# Side-chain substitutions in a minibinder for a Salmonella replication protein

The target, a Salmonella replication protein or possibly one domain of it: ELSGREVRVLNAIIRLTYGWSKKSDRIANSLIADKTTLKVKHVSAAVLSLAYRNIIILRRIGQTRYIGINTNLDKWAYSKPHCS

The starting binder, 78 residues long: MSKEEKRELKQELLDFIDELLDALEKLSEKNRRKMLKIIVRVIQMLDAMEEDKMSPEEMRKLHKKNKKEFKEILEDEQ

The predicted pose of the binder on its target:
Amino acid sequence: ELSGREVRVLNAIIRLTYGWSKKSDRIANSLIADKTTLKVKHVSAAVLSLAYRNIIILRRIGQTRYIGINTNLDKWAYSKPHCS
Amino acid sequence: MSKEEKRELKQELLDFIDELLDALEKLSEKNRRKMLKIIVRVIQMLDAMEEDKMSPEEMRKLHKKNKKEFKEILEDEQ
Repeated sequence: ELSGREVRVLNAIIRLTYGWSKKSDRIANSLIADKTTLKVKHVSAAVLSLAYRNIIILRRIGQTRYIGINTNLDKWAYSKPHCS
Repeated sequence: MSKEEKRELKQELLDFIDELLDALEKLSEKNRRKMLKIIVRVIQMLDAMEEDKMSPEEMRKLHKKNKKEFKEILEDEQ
């Protein structure tokens, strides 16, 4: 399930993309940290967690990272690994 | 849709997403999943608006439907 940090980072990404009429954009972790008032390391962890869950899409074009929201909810990973 | 009308509706949808995400932290697991579906639908509306694939009338009808579902989730959570 999504933590409070993950929710705040997700909201910032939504505003930084769709707030500027873009589906994805170059978004630095420091900009997200400014928008969320989180420390950069917590933003970095949240970004990686959201990407691992397929909630956001990270793409590299050359040396540049682009971030966008995955609009296919079926791909968002909510399941815990099963351990028996 | 005029440029100004599109901008105003976009802002309304973004403000709505803020509201949905704020509510998300208070919900049971079942209702959190329902809320996330609404959030994705609003994002899909933003996509459709930017591509001019949805009329203003369709946008406002769907926005009203999403607001109704949001209120129903909140009532169910009580």

Two binder helices cover the site. The first lies along the target helix bearing Val7, Asn11, Ile14 and Arg15. The second meets Tyr18 of that helix, Leu73 of another, and the loop residues Ser21, Lys23, Thr71, Trp76 and Tyr78.

Nothing here is measured: every structure and every outcome is a computed prediction. Each candidate is compared with its parent, the best design up to that point.

## Aspartate 15 to tyrosine, aspartate 22 to phenylalanine

Binder Asp15 forms a salt bridge with target Arg15, while binder Asp22 has no steady contact. With both made aromatic, predicted affinity falls. No reliable bound arrangement emerges, so the new contacts are unknown. Losing a polar partner for the arginine may contribute.

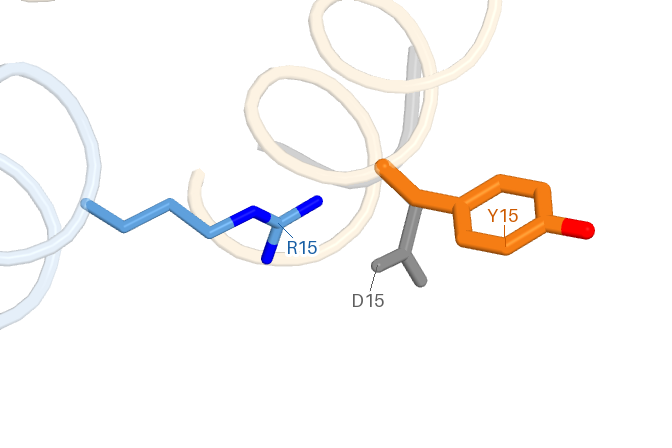
Aspartate 15 to tyrosine beside target Arg15, with the old side chain gray, the new one orange and target residues blue. These views use one predicted model apiece and draw its polar contacts as dashes; the description keeps to bonds found in a majority of the models.

## Glutamate 29 to arginine, lysine 37 to histidine

Binder Glu29 sits near the like charge of target Glu1, and binder Lys37 rests against target Leu73. Modelled recognition of the target about equals the parent's. Arg29 finds no lasting partner and His37 keeps the leucine contact, suggesting that the repulsion costs little. The parent stays.

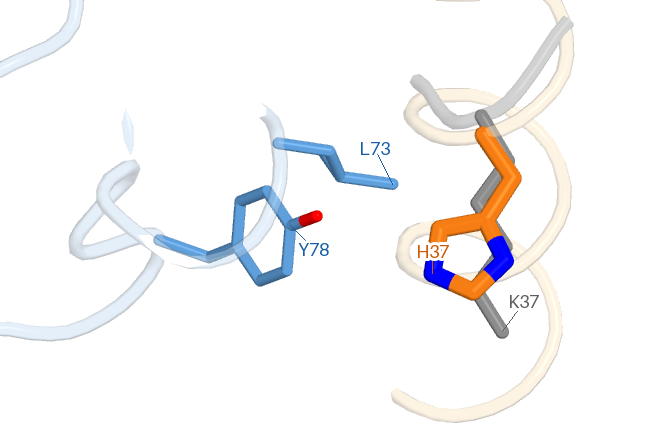
Lysine 37 to histidine, with target Leu73 and Tyr78.

## Leucine 21 to threonine, leucine 46 to methionine

Binder Leu21 lies against target Val7 and Asn11, and binder Leu46 against target Tyr18. This pair probably leaves the binder holding on about as tightly as the parent, which is retained. Both new residues keep those partners, and binder Leu24 now reaches target Val7, perhaps offsetting the smaller threonine.

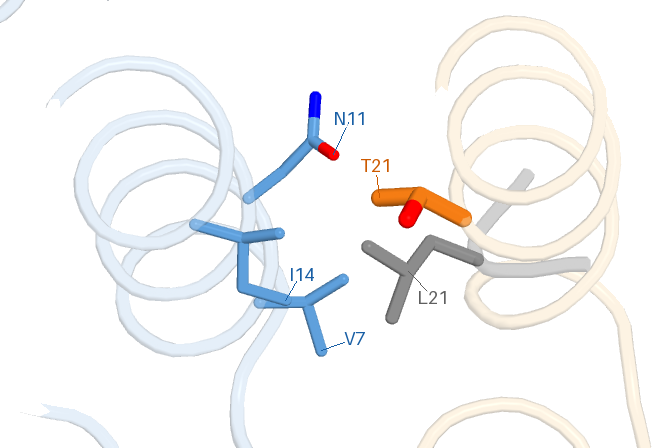
Leucine 21 to threonine, with target Val7, Asn11 and Ile14.

## Glutamine 11 to leucine

Binder Gln11 only grazes target Arg15. With leucine here, predicted binding is steady, and the parent is unchanged. Leu11 makes no persistent contact, so the position appears peripheral.

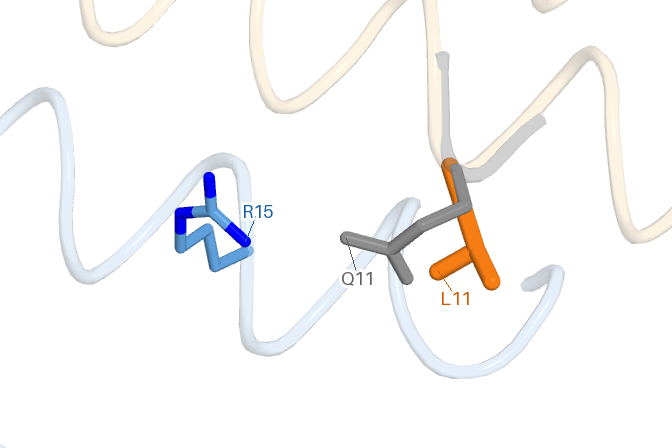
Glutamine 11 to leucine, near target Arg15.

## Glutamate 25 to asparagine, aspartate 47 to glutamate

Binder Glu25 brushes target Gly4, Val7 and Arg8. Binder Asp47 hydrogen-bonds to target Tyr18 and lies against both it and Lys23. The candidate is predicted to far outperform its parent, and replaces it.

Asn25 hydrogen-bonds to the target's Leu2 backbone and Tyr78, while the longer Glu47 keeps the aspartate's partners. Binder Lys10 also gains target Gly19, and binder Leu24 gains target Tyr78. An amide can donate hydrogen bonds that a carboxylate cannot, which may anchor this end of the helix, but either substitution could be responsible.

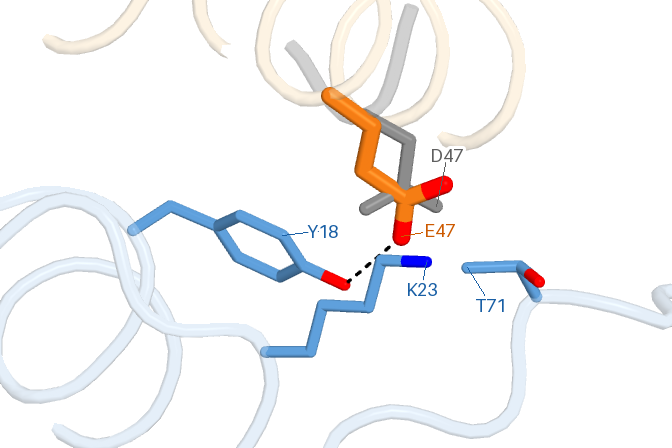
Aspartate 47 to glutamate, with target Tyr18, Lys23 and Thr71.

## Leucine 21 to phenylalanine

Binder Leu21 still sits against target Val7 and Asn11. With phenylalanine, computed affinity drops. The ring additionally reaches target Leu10 and Ile14, but binder Asn25 loses its bond to target Leu2, and binder Leu24 leaves target Tyr78. The extra bulk seems to disturb its neighbours: touching more residues need not mean fitting better.

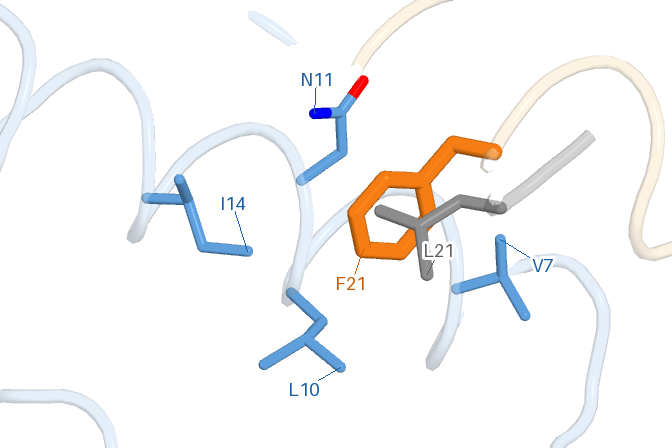
Leucine 21 to phenylalanine, with target Val7, Leu10, Asn11 and Ile14.

## Lysine 10 to arginine, aspartate 15 to asparagine

Binder Lys10 touches target Gly19 and hydrogen-bonds to its backbone and to Ser21. Binder Asp15 has its salt bridge to target Arg15. Predicted recognition improves, making this candidate the parent.

Arg10 keeps the glycine contact and serine bond but loses the backbone bond, and Asn15 trades the salt bridge for a hydrogen bond. These contacts do not explain the gain.

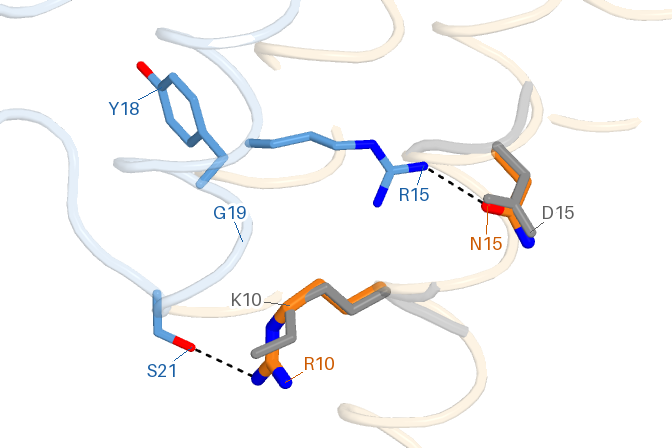
Lysine 10 to arginine and aspartate 15 to asparagine, with target Arg15, Tyr18, Gly19 and Ser21.

## Arginine 10 to lysine, valine 40 to leucine

Binder Arg10 meets target Gly19 and Ser21, and binder Val40 nestles among target Thr71, Leu73 and Trp76. The binder is now expected to hold much less tightly. Lys10 recovers its backbone bond, but Leu40 keeps only Thr71. A poor fit of the longer leucine is a plausible cause, though the reversal at position 10 may share the cost.

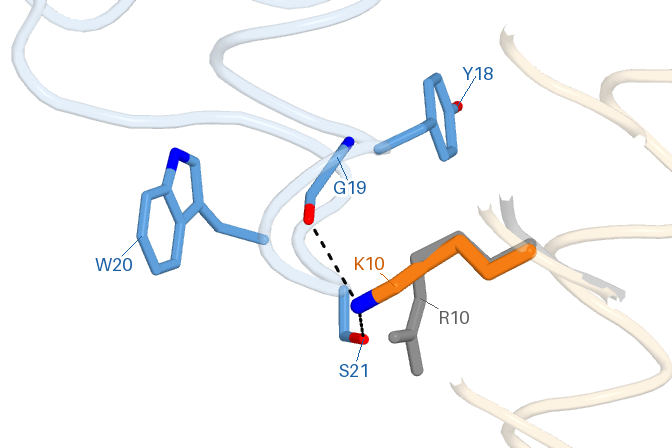
Arginine 10 to lysine, with target Tyr18, Gly19, Trp20 and Ser21.

## Leucine 46 to isoleucine, glutamate 50 to tyrosine

Binder Leu46 leans on target Tyr18, and binder Glu50 touches and hydrogen-bonds to target Ser21. Modelled binding is much lower. Both replacements keep these interactions, so the contacts leave the loss unexplained. Altered branching, or removal of an acid near the target's lysines, might matter.

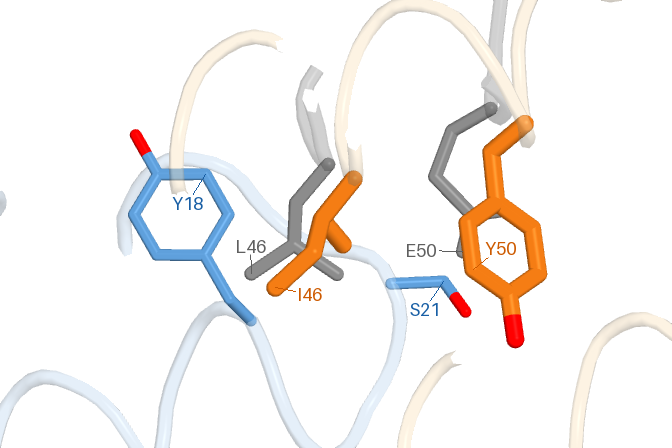
Leucine 46 to isoleucine and glutamate 50 to tyrosine, with target Tyr18 and Ser21.

## Glutamine 44 to lysine

Binder Gln44 hydrogen-bonds to the backbone of target Thr71. The lysine candidate is predicted to outperform the parent and is carried forward. Lys44 lies against Thr71 without that bond. Its long hydrocarbon stem may suit this surface better than an amide, whose bond must compete with water.

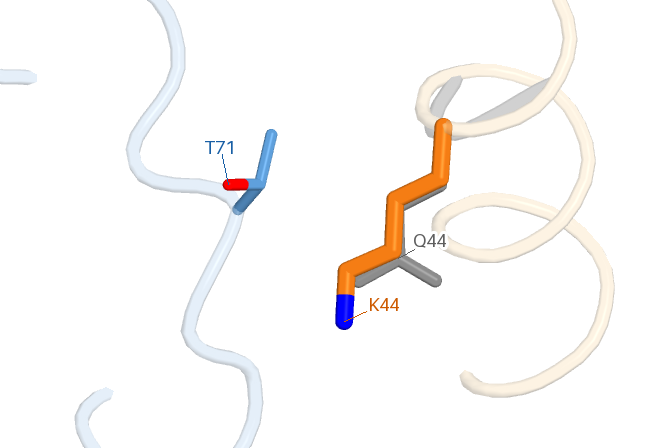
Glutamine 44 to lysine, beside target Thr71.

## Valine 40 to threonine

Binder Val40 contacts target Thr71, Leu73 and Trp76. With threonine, predicted affinity falls sharply. Only the Leu73 contact survives, and binder Leu14 stops resting on target Arg15. Threonine has nearly valine's shape but swaps a methyl for a hydroxyl, so this patch likely needs a nonpolar partner.

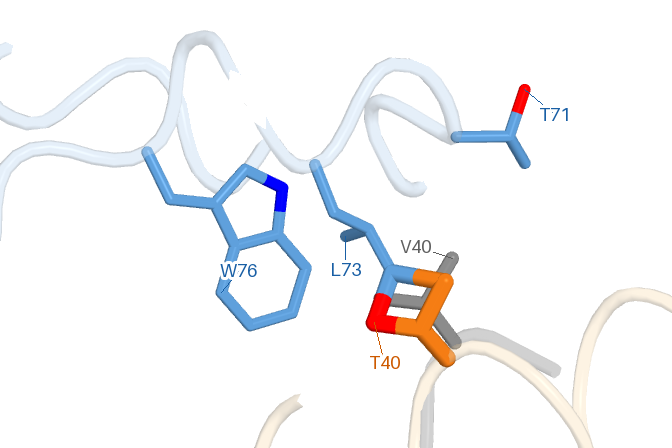
Valine 40 to threonine, with target Thr71, Leu73 and Trp76.

## Leucine 24 to tyrosine

Binder Leu24 rests on target Tyr78. Computed recognition is far poorer with tyrosine. Tyr24 leaves Tyr78 for target Leu2 and Val7, bonding to the Leu2 backbone, and binder Leu14 again loses its side-on contact with target Arg15. The ring may be too large for the leucine's place.

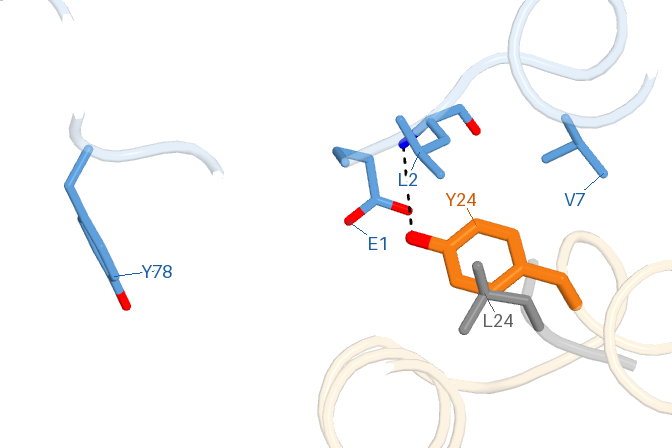
Leucine 24 to tyrosine, with target Glu1, Leu2, Val7 and Tyr78.

## Arginine 10 to tryptophan, asparagine 15 to serine

Binder Arg10 engages target Gly19 and Ser21, and binder Asn15 bonds to target Arg15. These substitutions probably leave the binder attached far less tightly. Trp10 bonds to the target's Tyr18 backbone and touches Ser21 without bonding, while Ser15 scarcely reaches Arg15. Binder Ile43 also loses target Ile14. Both tryptophan's bulk and serine's short reach could contribute.

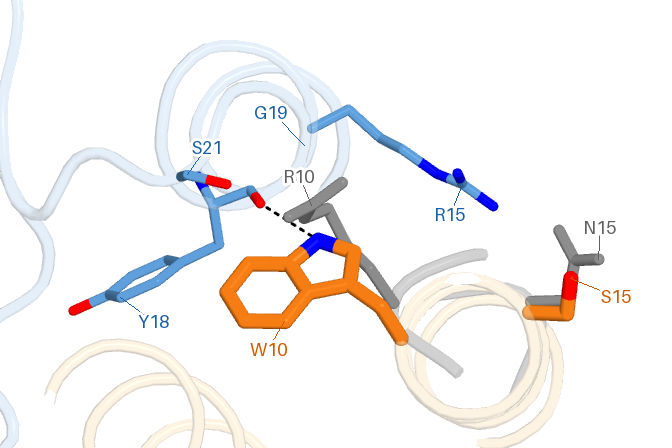
Arginine 10 to tryptophan and asparagine 15 to serine, with target Arg15, Tyr18, Gly19 and Ser21.

## Leucine 21 to phenylalanine, glutamate 51 to proline

Binder Leu21 contacts target Val7 and Asn11, and binder Glu51 forms a salt bridge with target Lys23. Predicted binding is far lower. Phe21 again spreads onto target Leu10 and Ile14, and Pro51 has no stable partner. Binder Val40 loses target Trp76, and binder Lys44 loses target Thr71. Phenylalanine alone was unfavorable earlier; proline, which removes the bridge and tends to disrupt helices, plausibly adds to the loss.

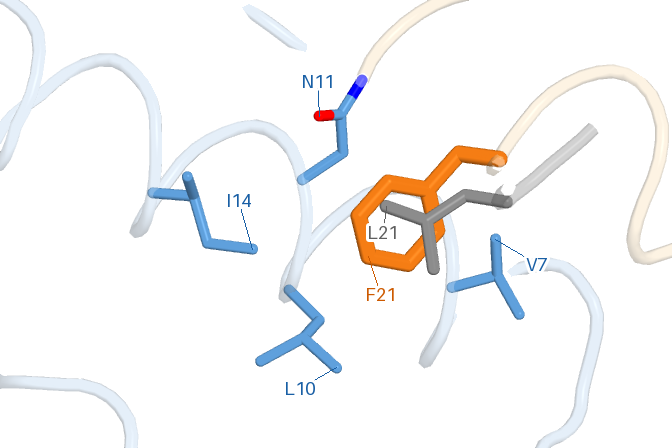
Leucine 21 to phenylalanine, with target Val7, Leu10, Asn11 and Ile14.

## Leucine 24 to phenylalanine, glutamate 50 to isoleucine

Binder Leu24 touches target Tyr78, and binder Glu50 bonds to target Ser21. The candidate is expected to underperform the parent by a wide margin. Phe24, like tyrosine before it, moves from Tyr78 to target Leu2. Ile50 meets target Tyr18, Ser21 and Lys22 but offers neither a side-chain hydrogen bond nor a charge. Either change could be costly.

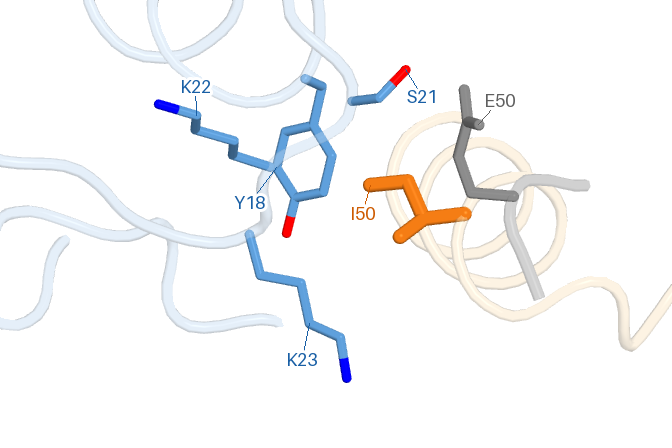
Glutamate 50 to isoleucine, with target Tyr18, Ser21, Lys22 and Lys23.

## Arginine 10 to tryptophan, leucine 21 to tyrosine

Binder Arg10 lies at target Gly19 and Ser21, and binder Leu21 at target Val7 and Asn11. Modelled affinity drops steeply. The binder cannot be placed with confidence, leaving no contacts to interpret. Large rings at these positions also featured in earlier losses, so crowding is a reasonable guess.

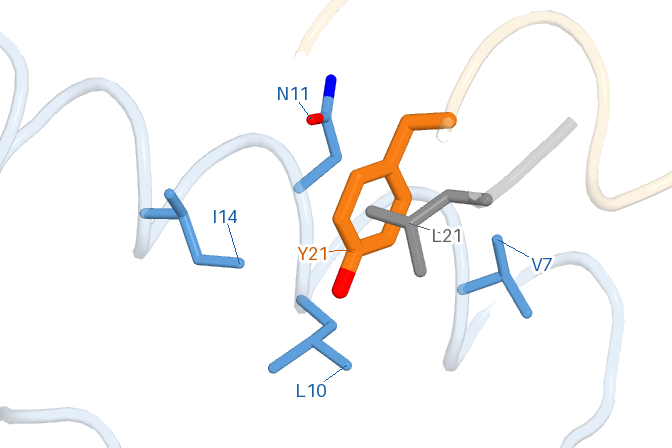
Leucine 21 to tyrosine, with target Val7, Leu10, Asn11 and Ile14.

## Leucine 14 to serine, leucine 21 to isoleucine

Binder Leu14 rests on target Arg15, with a backbone hydrogen bond to it, and binder Leu21 covers target Val7 and Asn11. Predicted recognition is much poorer. The binder shifts: Ser14 only skims target Tyr18 and Gly19, and Ile21 moves off Val7 to meet Asn11, Ile14 and Arg15. Binder Asn15 and Ile17 lose their partners. The two leucines may together keep the first helix in register.

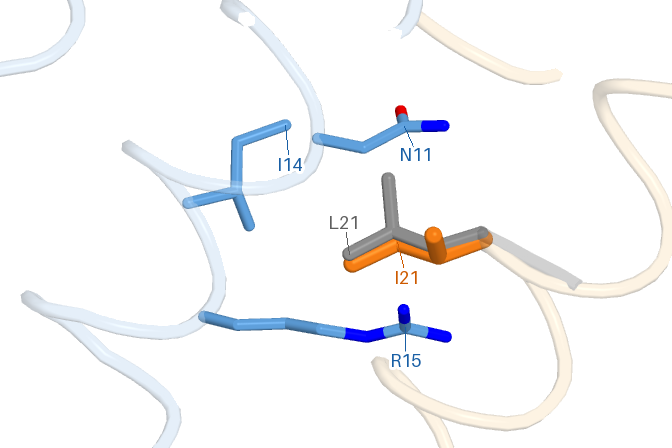
Leucine 21 to isoleucine, with target Asn11, Ile14 and Arg15 and the old binder laid onto the new pose.

## The resulting design

The best design overall carries Arg10, Asn15, Asn25, Lys44 and Glu47. Its interface is modelled with confidence, and it is predicted to bind far better than the starting binder.

Its sequence: MSKEEKRELRQELLNFIDELLDALNKLSEKNRRKMLKIIVRVIKMLEAMEEDKMSPEEMRKLHKKNKKEFKEILEDEQ

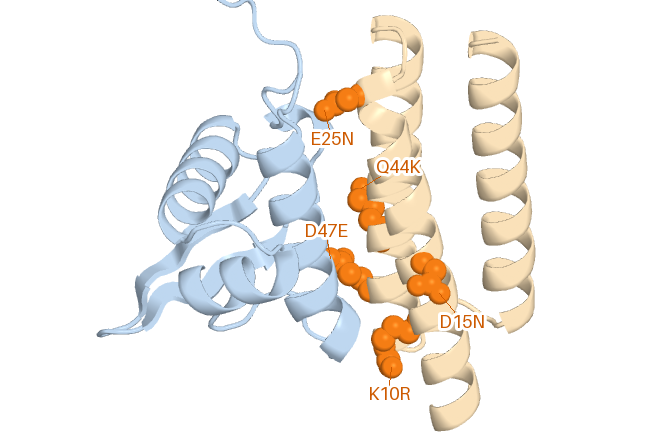
The final complex, with the target pale blue, the binder pale orange and side chains that differ from the start as orange spheres.

## What this target wants from a binder

The predictions favor a closely fitted aliphatic core. Binder Val40 suits the target's Thr71, Leu73 and Trp76 patch, and binder leucines 14, 21, 24 and 46 meet target Arg15, Val7, Tyr78 and Tyr18 respectively. Binder Ile17, Ile43 and Leu36 extend this core, though none is varied here.

Around it, the favored design uses polar side chains: Arg10 and Glu50 for target Ser21, Asn15 and Asp18 for target Arg15, Asn25 for the target's Leu2 backbone, Glu47 for target Tyr18, Glu51 for target Lys23, and Lys44 along target Thr71. Of the adopted substitutions, only Lys44 shows its predicted benefit in isolation. Binder positions 11, 29 and 37 appear tolerant.

The clearest things to avoid, by these predictions, are aromatic rings at binder positions 21 and 24 and a polar group at 40. Tryptophan at 10, serine at 14, leucine at 40, proline at 51 and replacement of Glu50 are also suspect, although each is seen only alongside another substitution.